Mutational analysis of a minibinder against a Campylobacter beta-lactamase

The target is a beta-lactamase from Campylobacter.

Target sequence: MKKMILFLLVLMNLAFSSEELTQAQVEYVEKECENGNLKYCTLIGEYYYLYGGIKIDYKKARYYFEKVCKIGEVAQKDESFIESCGNLGNIYYSGLGTTKNYKKAFKLYEMVCNAGSAIACSNMGLMYQNGKGVKKDVAKGLSYMRKACDVGDWNGCRNFAAYHYGHGNKNEAAPYFKKACELGRLDSSTQSNPNYKSLWQMTCSMYDVLK

Starting binder sequence: MSSAEEEAEELLEKFFKLSDPDDDDEPYFKLKLKIIKSLFDRLEDDDPAVARLLAEALSRLNPPRPFR

The predicted pose of the binder on its target:
Amino acid sequence: MKKMILFLLVLMNLAFSSEELTQAQVEYVEKECENGNLKYCTLIGEYYYLYGGIKIDYKKARYYFEKVCKIGEVAQKDESFIESCGNLGNIYYSGLGTTKNYKKAFKLYEMVCNAGSAIACSNMGLMYQNGKGVKKDVAKGLSYMRKACDVGDWNGCRNFAAYHYGHGNKNEAAPYFKKACELGRLDSSTQSNPNYKSLWQMTCSMYDVLK
Amino acid sequence: MSSAEEEAEELLEKFFKLSDPDDDDEPYFKLKLKIIKSLFDRLEDDDPAVARLLAEALSRLNPPRPFR
């Protein structure tokens, strides 16, 4: 009962863009994670990764994401696995609180893509296109971008379309620009981020150019 | 060639220089996005060569996104 009320207060703070958890709330969530409750590991990992404000700490985020990701390697891969392993991949890809490690990031994204994450499949597509952590292979990169698009990632659709259009393949590109525009319009995280919204608006304009 | 086309090519050249070494860094993502947006605002609707170059540049702009 006390634990459920505190957990709900933590979720409400994160859900309503609260800048900070109290120290008592942080300690409670960390304790629940250390006691084996993986949802709390994902929650506190995300806090240190995205929502902590001045308390953002990528070394701590990595610690908690690693706990969930390692268990998911031998257990059922659920949303906590996808979120924690995928964000761990981002930490290594960008060198957040650690040295960049593209080979680790690729391996993490591969597991998460195989678990059904469209975002991770798009990230693998990017890594193949640029030869980061793997030997450059543009055809493989496009295959993963198309896979991500088919699962509903507008960024995968845009990348696939833009690459083909930029290489003279207008007929291949046009339907994917249209799909990217439609999917991105419905994506709340894109519409709430000015940089991603600008990219989405330009994507929609590319379809208008093609008509 | 118009001076707008020359400016577009210069901006795309700057963008492609940023794409290879550090293109995954968030500061470089924001810079690349600003360059592409400035180029797009200067693009005339009926120049397919510039539109194709812009589409190629858009294919290289893939920021890391949080998993949720």
């Amino acid at each position: 009962m006390k634990k459920m009320i505190l957990f709900l207060l933590v979720l409400m703070n994160l859900a309503f863009s609260s800048e900070e958890l109290t120290q008592a709330q942080v300690e409670y969530v960390e304790k629940e994670c250390e006691n084996g409750n993986l949802k709390y590991c994902t929650l506190i990992g995300e806090y240190y990764y995205l929502y902590g404000g001045i308390k953002i700490d990528y070394k701590k985020a990595r610690y908690y994401f690693e706990k969930v990701c390692k268990i998911g390697e031998v257990a059922q891969k659920d949303e906590s696995f996808i979120e924690s392993c995928g964000n761990l991949g981002n930490i290594y890809y960008s060198g957040l609180g650690t040295t960049k490690n593209y080979k680790k990031a690729f391996k993490l994204y591969e597991m998460v893509c195989n678990a059904g994450s469209a975002i991770a499949c798009s990230n693998m597509g990017l890594m193949y296109q640029n030869g980061k952590g793997v030997k450059k292979d543009v055809a493989k990169g496009l295959s993963y971008m198309r896979k991500a698009c088919d699962v509903g990632d507008w960024n995968g659709c845009r990348n696939f379309a833009a690459y083909h259009y930029g290489h003279g393949n207008k007929n291949e590109a046009a339907p994917y620009f249209k799909k990217a525009c439609e999917l991105g319009r419905l994506d709340s995280s894109t519409q709430s981020n000015p940089n991603y919204k600008s990219l989405w608006q330009m994507t929609c304009s590319m379809y208008d150019v093609l008509k | 060639m118009s001076s707008a086309e020359e400016e577009a090519e210069e901006l795309l050249e700057k963008f492609f220089k940023l794409s290879d070494p550090d293109d995954d860094d968030e500061p470089y993502f924001k810079l690349k996005l600003k360059i592409i947006k400035s180029l797009f605002d200067r693009l005339e609707d009926d120049d397919p060569a510039v539109a194709r170059l812009l589409a190629e540049a858009l294919s290289r702009l893939n920021p890391p996104r949080p998993f949720r």

All structures and binding outcomes described here are computational predictions, and none has been measured experimentally.

1. The mutations S19→E/P27→E/R52→K/E56→R are expected to enhance affinity over the starting design. On the binder's third helix, K52 lies against target G166 and H167, whereas R52 met Y165, and position 56 stays beside G166 despite its charge reversal. Loop position 19 and second-helix position 27 make no lasting target contact, although removing a proline may steady that helix. The contacts single out no cause. This design becomes the reference, on which trials build until another improves on it.

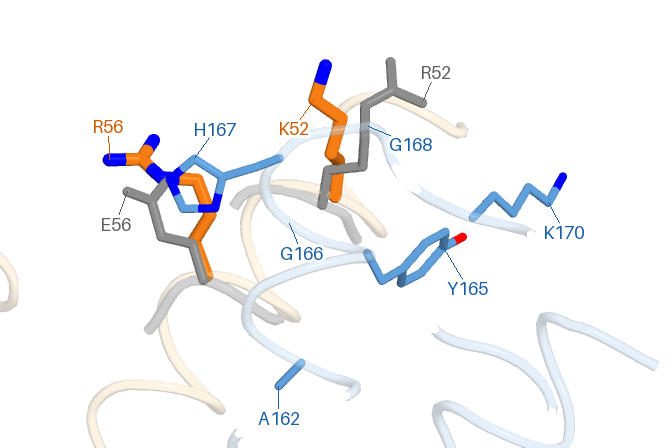
Binder mutations R52→K/E56→R near target Y165, G166 and H167, with old side chains in gray, new ones in orange and target residues in blue. Throughout, dashed lines are the polar contacts of just the one model drawn; only those that persist from model to model count as bonds in the text.

2. I36→L/F67→Y is predicted to strengthen binding. In the second helix, L36 rests on target M202, which isoleucine only grazed. In the binder's tail, Y67 keeps only I119 of the target pocket that held phenylalanine, perhaps because its hydroxyl fits poorly there. Meanwhile, binder D22 gains hydrogen bonds to target Y93 and Y102 and a salt bridge to K100. These gains may outweigh the vacated pocket, and both mutations are carried forward.

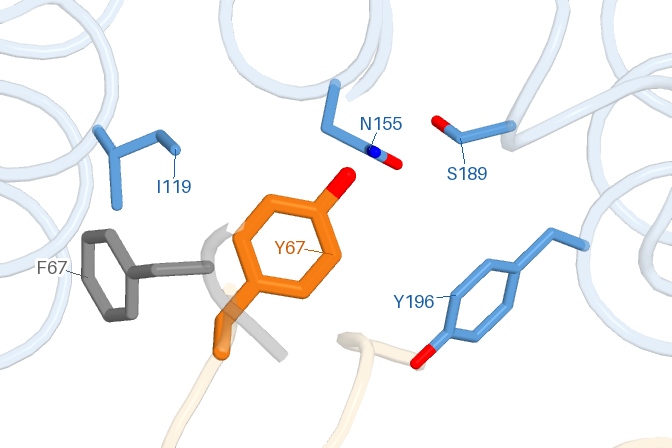
Binder F67→Y with target I119, N155 and Y196, the old binder overlaid on the new pose.

3. D22→E/E26→A/F29→L/S59→N is expected to reduce affinity sharply. In the loop before the second helix, E22 keeps the charge of aspartate but loses its salt bridges to target K100 and K132, suggesting that length matters. Binder L29 gives up the ring's contacts with target Y196 and L199, and A26 loses a marginal one with N195. An added hydrogen bond from binder N59 to target N159 apparently cannot compensate. The reference stands.

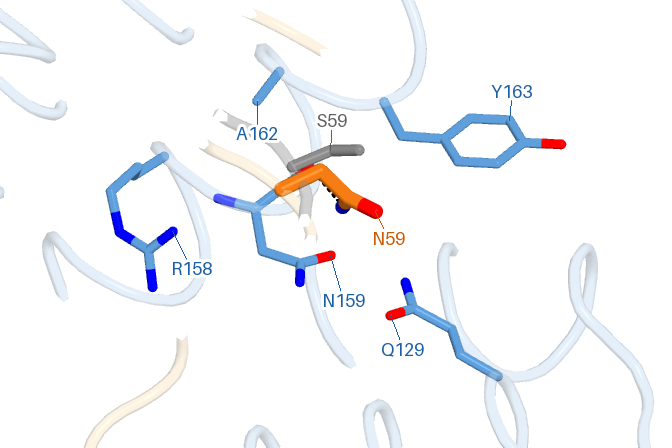
Binder S59→N beside target N159, A162 and Y163.

4. F40→M/A51→S/R56→Y/R68→F is predicted to leave binding about the same. The terminal F68 gives up arginine's hydrogen bond to target Y51 and enters the pocket around Y109, V112 and I119 once held by binder F67. Binder M40 keeps target M202 but loses S205 and M206, while S51 stays on target Y165 and Y56 moves to target H167. Gains and losses may cancel, and the mutations are not kept.

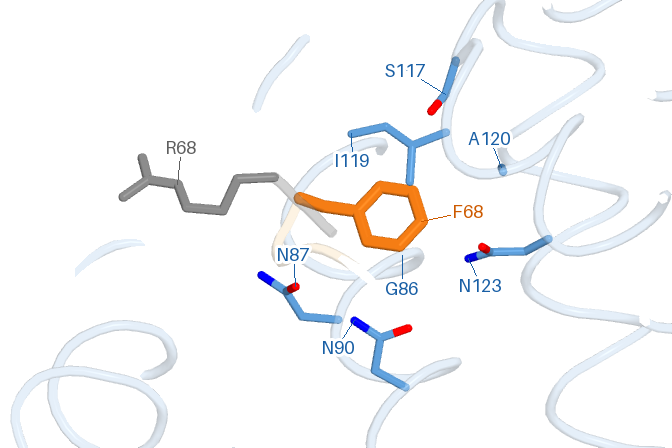
Binder R68→F among target N87, N90, I119 and A120, with the old binder superimposed on the new pose.

5. With D22→I/F40→A, binding is predicted to weaken greatly. I22 finds contacts with target Y93, L126 and M127, but an uncharged side chain cannot pair with the target's lysines. In the second helix, A40 appears too short to reach target M202 and M206, whose flexible, nonpolar side chains suit an aromatic ring. Either loss could be responsible, and the reference is retained.

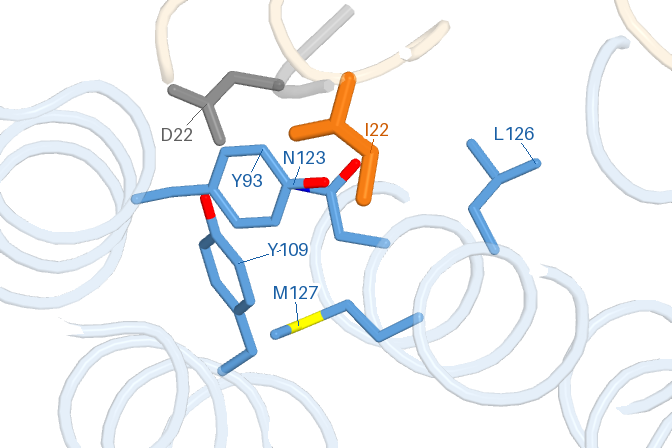
Binder D22→I near target Y93, L126 and M127, the old binder overlaid on the new pose.

6. E13→K/P21→L/L58→F/Y67→F is expected to hurt. F67 refills the pocket, and F58 in the third helix extends to target L199, M202 and M206. However, L21 loses a backbone hydrogen bond to target K132, and neighbouring binder D22 loses its bonds to target Y93 and Y102. Position 13 stays off the interface. The disturbed loop may cost more than the added packing returns, and the set is dropped.

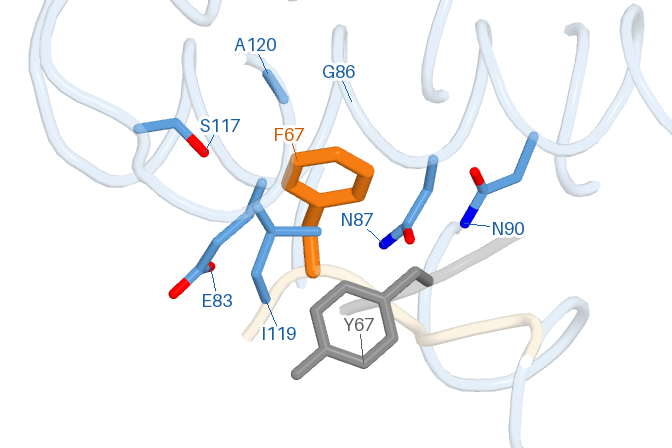
Binder Y67→F among target E83, N87, N90 and I119, with the old binder superimposed on the new pose.

7. L33→E/L61→I/P66→V/Y67→F is expected to enhance affinity. In the second helix, E33 hydrogen-bonds to target N195 and S198, polar residues that leucine could only lean against. In the tail, F67 returns to the pocket, V66 lies on target Y49 and L50, and I61 keeps its backbone bond to target R158 while losing L199. Unlike in trial 6, the pocket is filled with the bonds of binder D22 intact, which may explain the difference. This design becomes the reference.

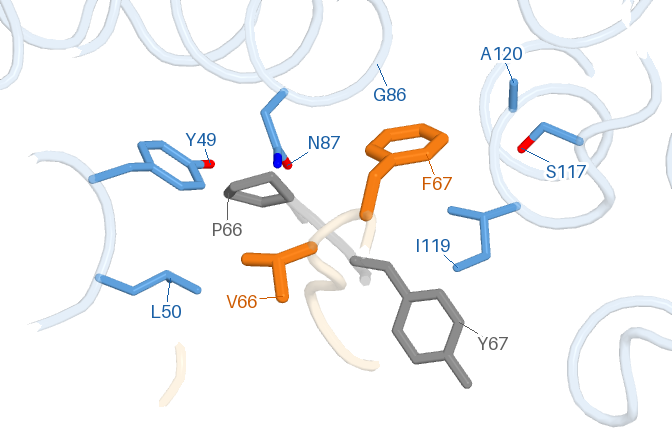
Binder Y67→F/P66→V with target Y49, L50, N87 and I119, the old binder overlaid on the new pose.

8. F29→G/E33→L/L36→I/K37→R, all in the second helix, is predicted to weaken binding severely. G29 has no side chain to cover target Y196 and L199 and may also loosen the helix. L33 cannot make glutamate's hydrogen bonds, although R37 supplies one to target S198 and I36 still meets target M202. Binder D22 also loses its salt bridges, so the disruption seems to spread to the loop. None of the mutations is kept.

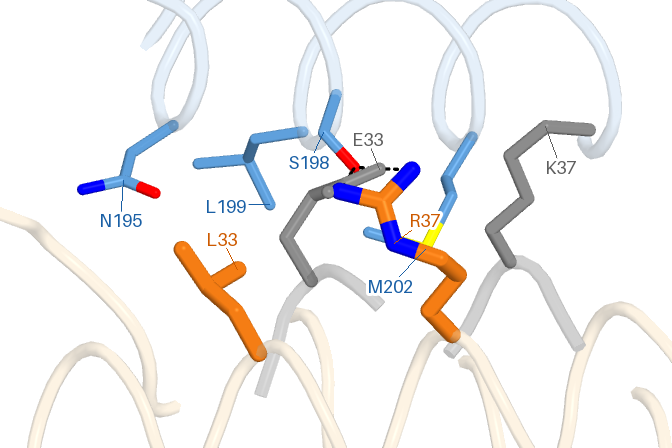
Binder E33→L/K37→R facing target N195, S198, L199 and M202.

9. The pair D22→S/N62→G is expected to hurt badly. Short, neutral S22 only brushes target K100, in place of aspartate's network of salt bridges and hydrogen bonds. G62 loses contact with target L126 and probably makes the tail more flexible. The two effects cannot be separated, and the reference is unchanged.

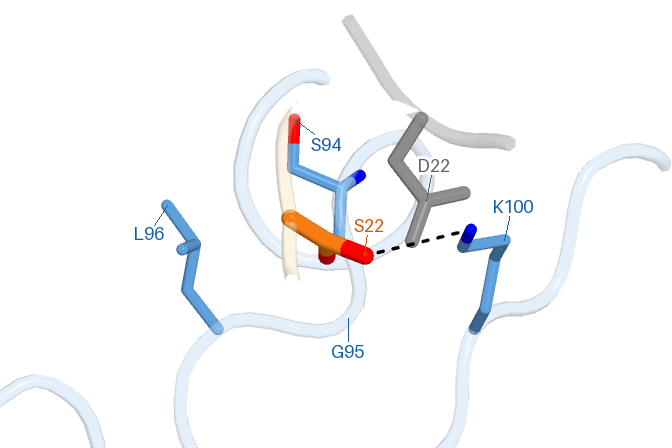
Binder D22→S near target S94, L96 and K100, with the old binder superimposed on the new pose.

10. F29→Y/L36→D/L54→F/R65→M is expected to reduce affinity greatly. The binder cannot be placed reliably on the target, so only the old contacts offer clues. D36 puts a charge where leucine met nonpolar target M202, and M65 cannot preserve arginine's salt bridge to target D153. Both are plausible costs, while the effects of the larger Y29 and F54 are unclear. The reference remains.

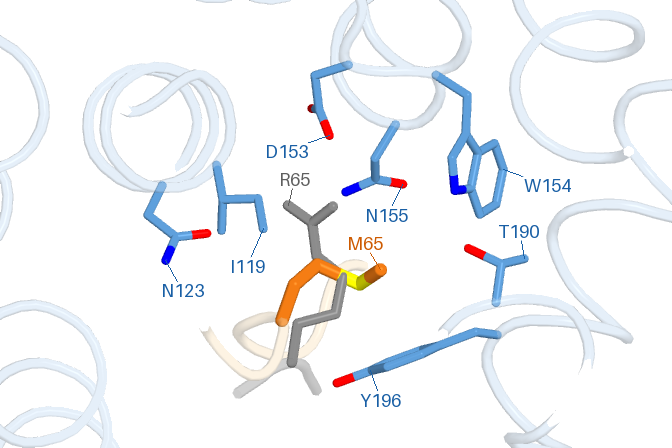
Binder R65→M with target I119, D153 and N155.

11. F16→D/D22→I/F40→A/A51→R is predicted to weaken binding markedly. As in trial 5, I22 forfeits the salt bridges and A40 leaves the target's methionines, and here the binder also shifts position. R51 still lies on target Y165. Position 16 makes no stable target contact, but replacing its ring with a charge in the first helix could destabilize the fold. The set is discarded.

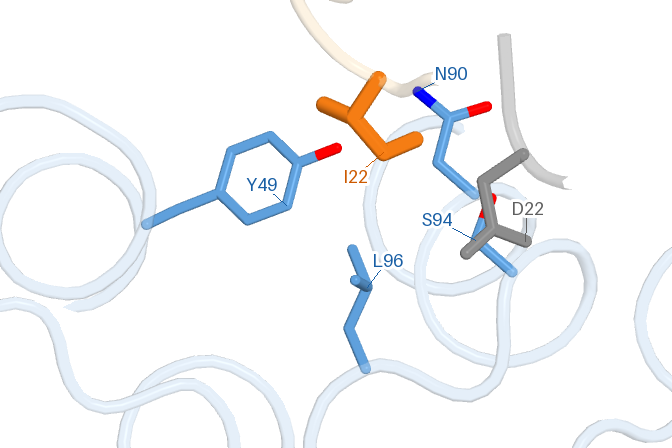
Binder D22→I near target N90, S94 and L96, the old binder overlaid on the new pose.

12. For E33→D/F40→L/L54→F/I61→S, a large reduction in affinity is expected. D33 keeps the charge but seems too short to reach target N195 and S198. L40 holds target M202 and loses M206, while F54 in the third helix touches both. S61 retains the backbone bond to target R158. The binder settles differently, and its D22 loses bonds to target Y93 and K100. The reference stands.

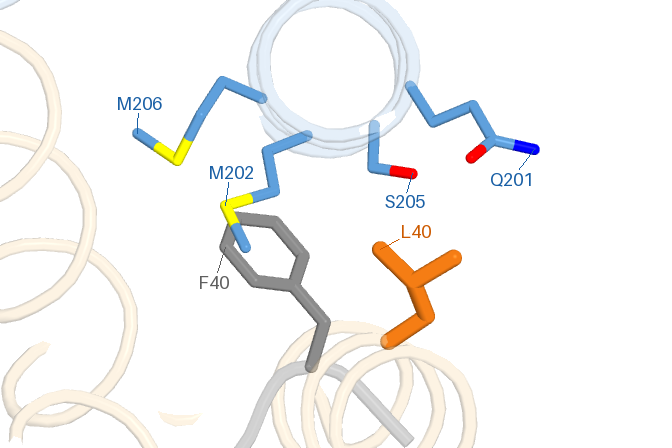
Binder F40→L beside target M202, S205 and M206.

13. F29→N/K37→A/F40→A/V66→K is expected to hurt severely. No dependable bound arrangement emerges. The first three mutations remove side chains through which the second helix covered target Y196, L199, M202 and M206, and K66 brings a charge where valine met target Y49 and L50. A broad loss of nonpolar packing is the likely cause, and the mutations are not adopted.

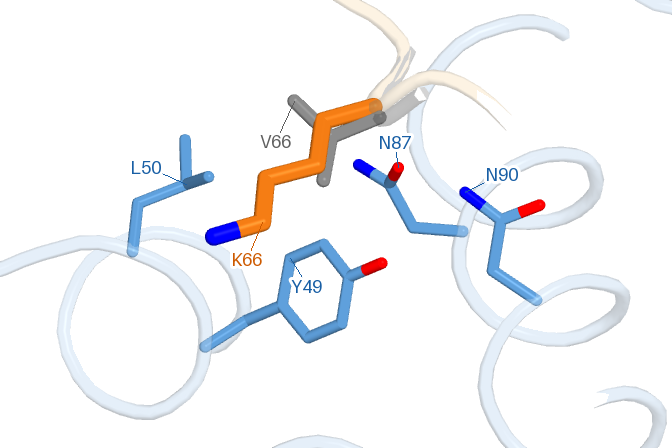
Binder V66→K with target Y49, L50, N87 and N90.

14. F29→N/R60→L is predicted to weaken binding greatly. The smaller, polar N29 no longer engages target N195, Y196 or L199, and binder P21 and D22 lose bonds to target K132. In the third helix, L60 only skims target L126, N130 and N159. Since R60 had no persistent contact to lose, the missing ring is the likelier cause, though it is not isolated. The reference is kept.

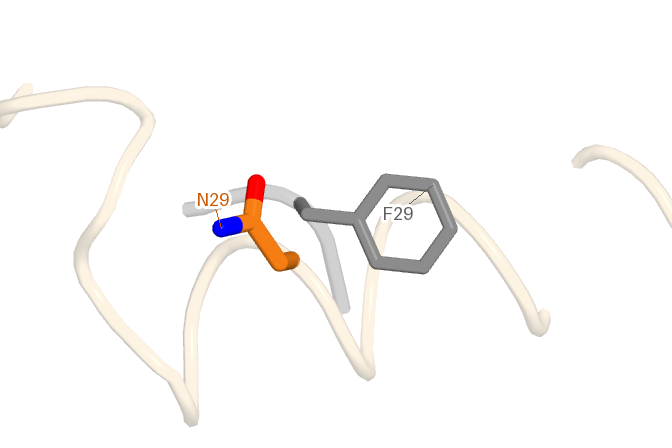
Binder F29→N, the old binder overlaid on the new pose, with no target residue near enough to draw.

15. D22→I/R42→K/A51→R/L54→F is expected to reduce affinity steeply. I22 again trades the polar network for packing, here on target Y93, N123 and L126. K42 stays off the interface, R51 remains on target Y165, and F54 gains contact with target M202 and M206. The added packing apparently cannot replace the aspartate's bonds, and the reference is unchanged.

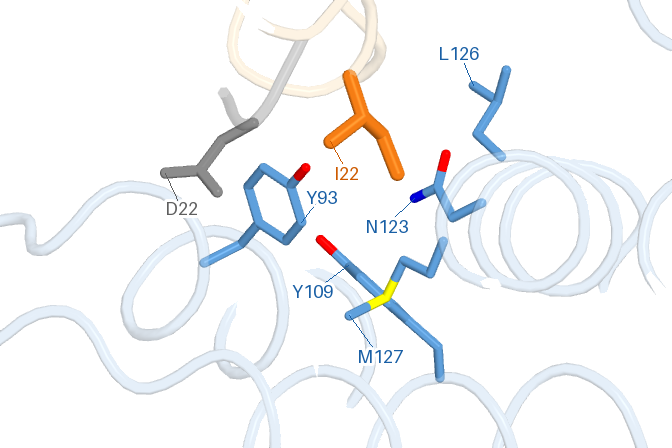
Binder D22→I near target Y93, N123 and L126, with the old binder superimposed on the new pose.

16. D24→L/E33→Q/F40→V/L58→A is predicted to weaken binding drastically. The modelled placement is too uncertain to show new contacts. Judging from the old ones, L24 removes a hydrogen-bond partner for target S94, Q33 removes the charge facing target N195 and S198, and V40 and A58 shrink side chains that met target M206. Their separate shares are unknown, and none is carried forward.

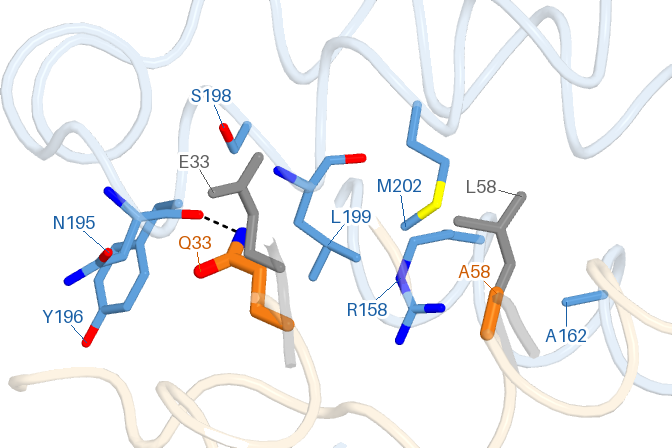
Binder E33→Q/L58→A with target R158, A162, N195 and S198.

The best design is that of trial 7, which is predicted to bind far more strongly than the starting design. It carries S19→E/P27→E/L33→E/I36→L/R52→K/E56→R/L61→I/P66→V, with the original F67 restored.

Final binder sequence: MSSAEEEAEELLEKFFKLEDPDDDDEEYFKLKEKILKSLFDRLEDDDPAVAKLLARALSRINPPRVFR

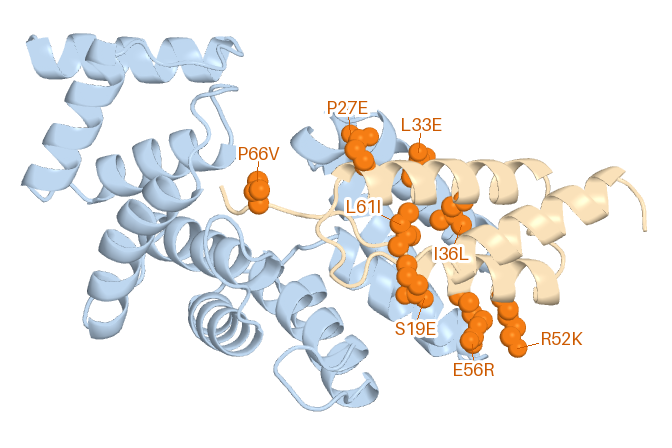
The whole final complex, with the target in pale blue, the binder in pale orange and side chains that differ from the start as orange spheres.

Because every trial combines mutations, preferences at single positions are inferences. The predictions most consistently favor aspartate at binder position 22, bonding to target Y93, K100, Y102 and K132, and phenylalanine at 29, against target Y196 and L199. Further along the second helix, they favor glutamate at 33 for target N195 and S198, leucine at 36 for target M202, and a large nonpolar residue at 40, where phenylalanine reaches both target methionines and methionine appears tolerated.

In the tail, the favored design pairs R65 with target D153, sets V66 on target Y49 and L50, and places F67 in the target pocket around Y109, V112 and I119, although filling that pocket does not guarantee a predicted gain. Binder positions 58 and 61 hold target R158 through their backbones.

The predictions argue against lengthening or neutralizing binder D22, replacing F29, shortening E33 or cutting F40 down to a small side chain. Extra bulk at binder positions 54 or 58 does not appear to compensate when the polar bonds around D22 are lost.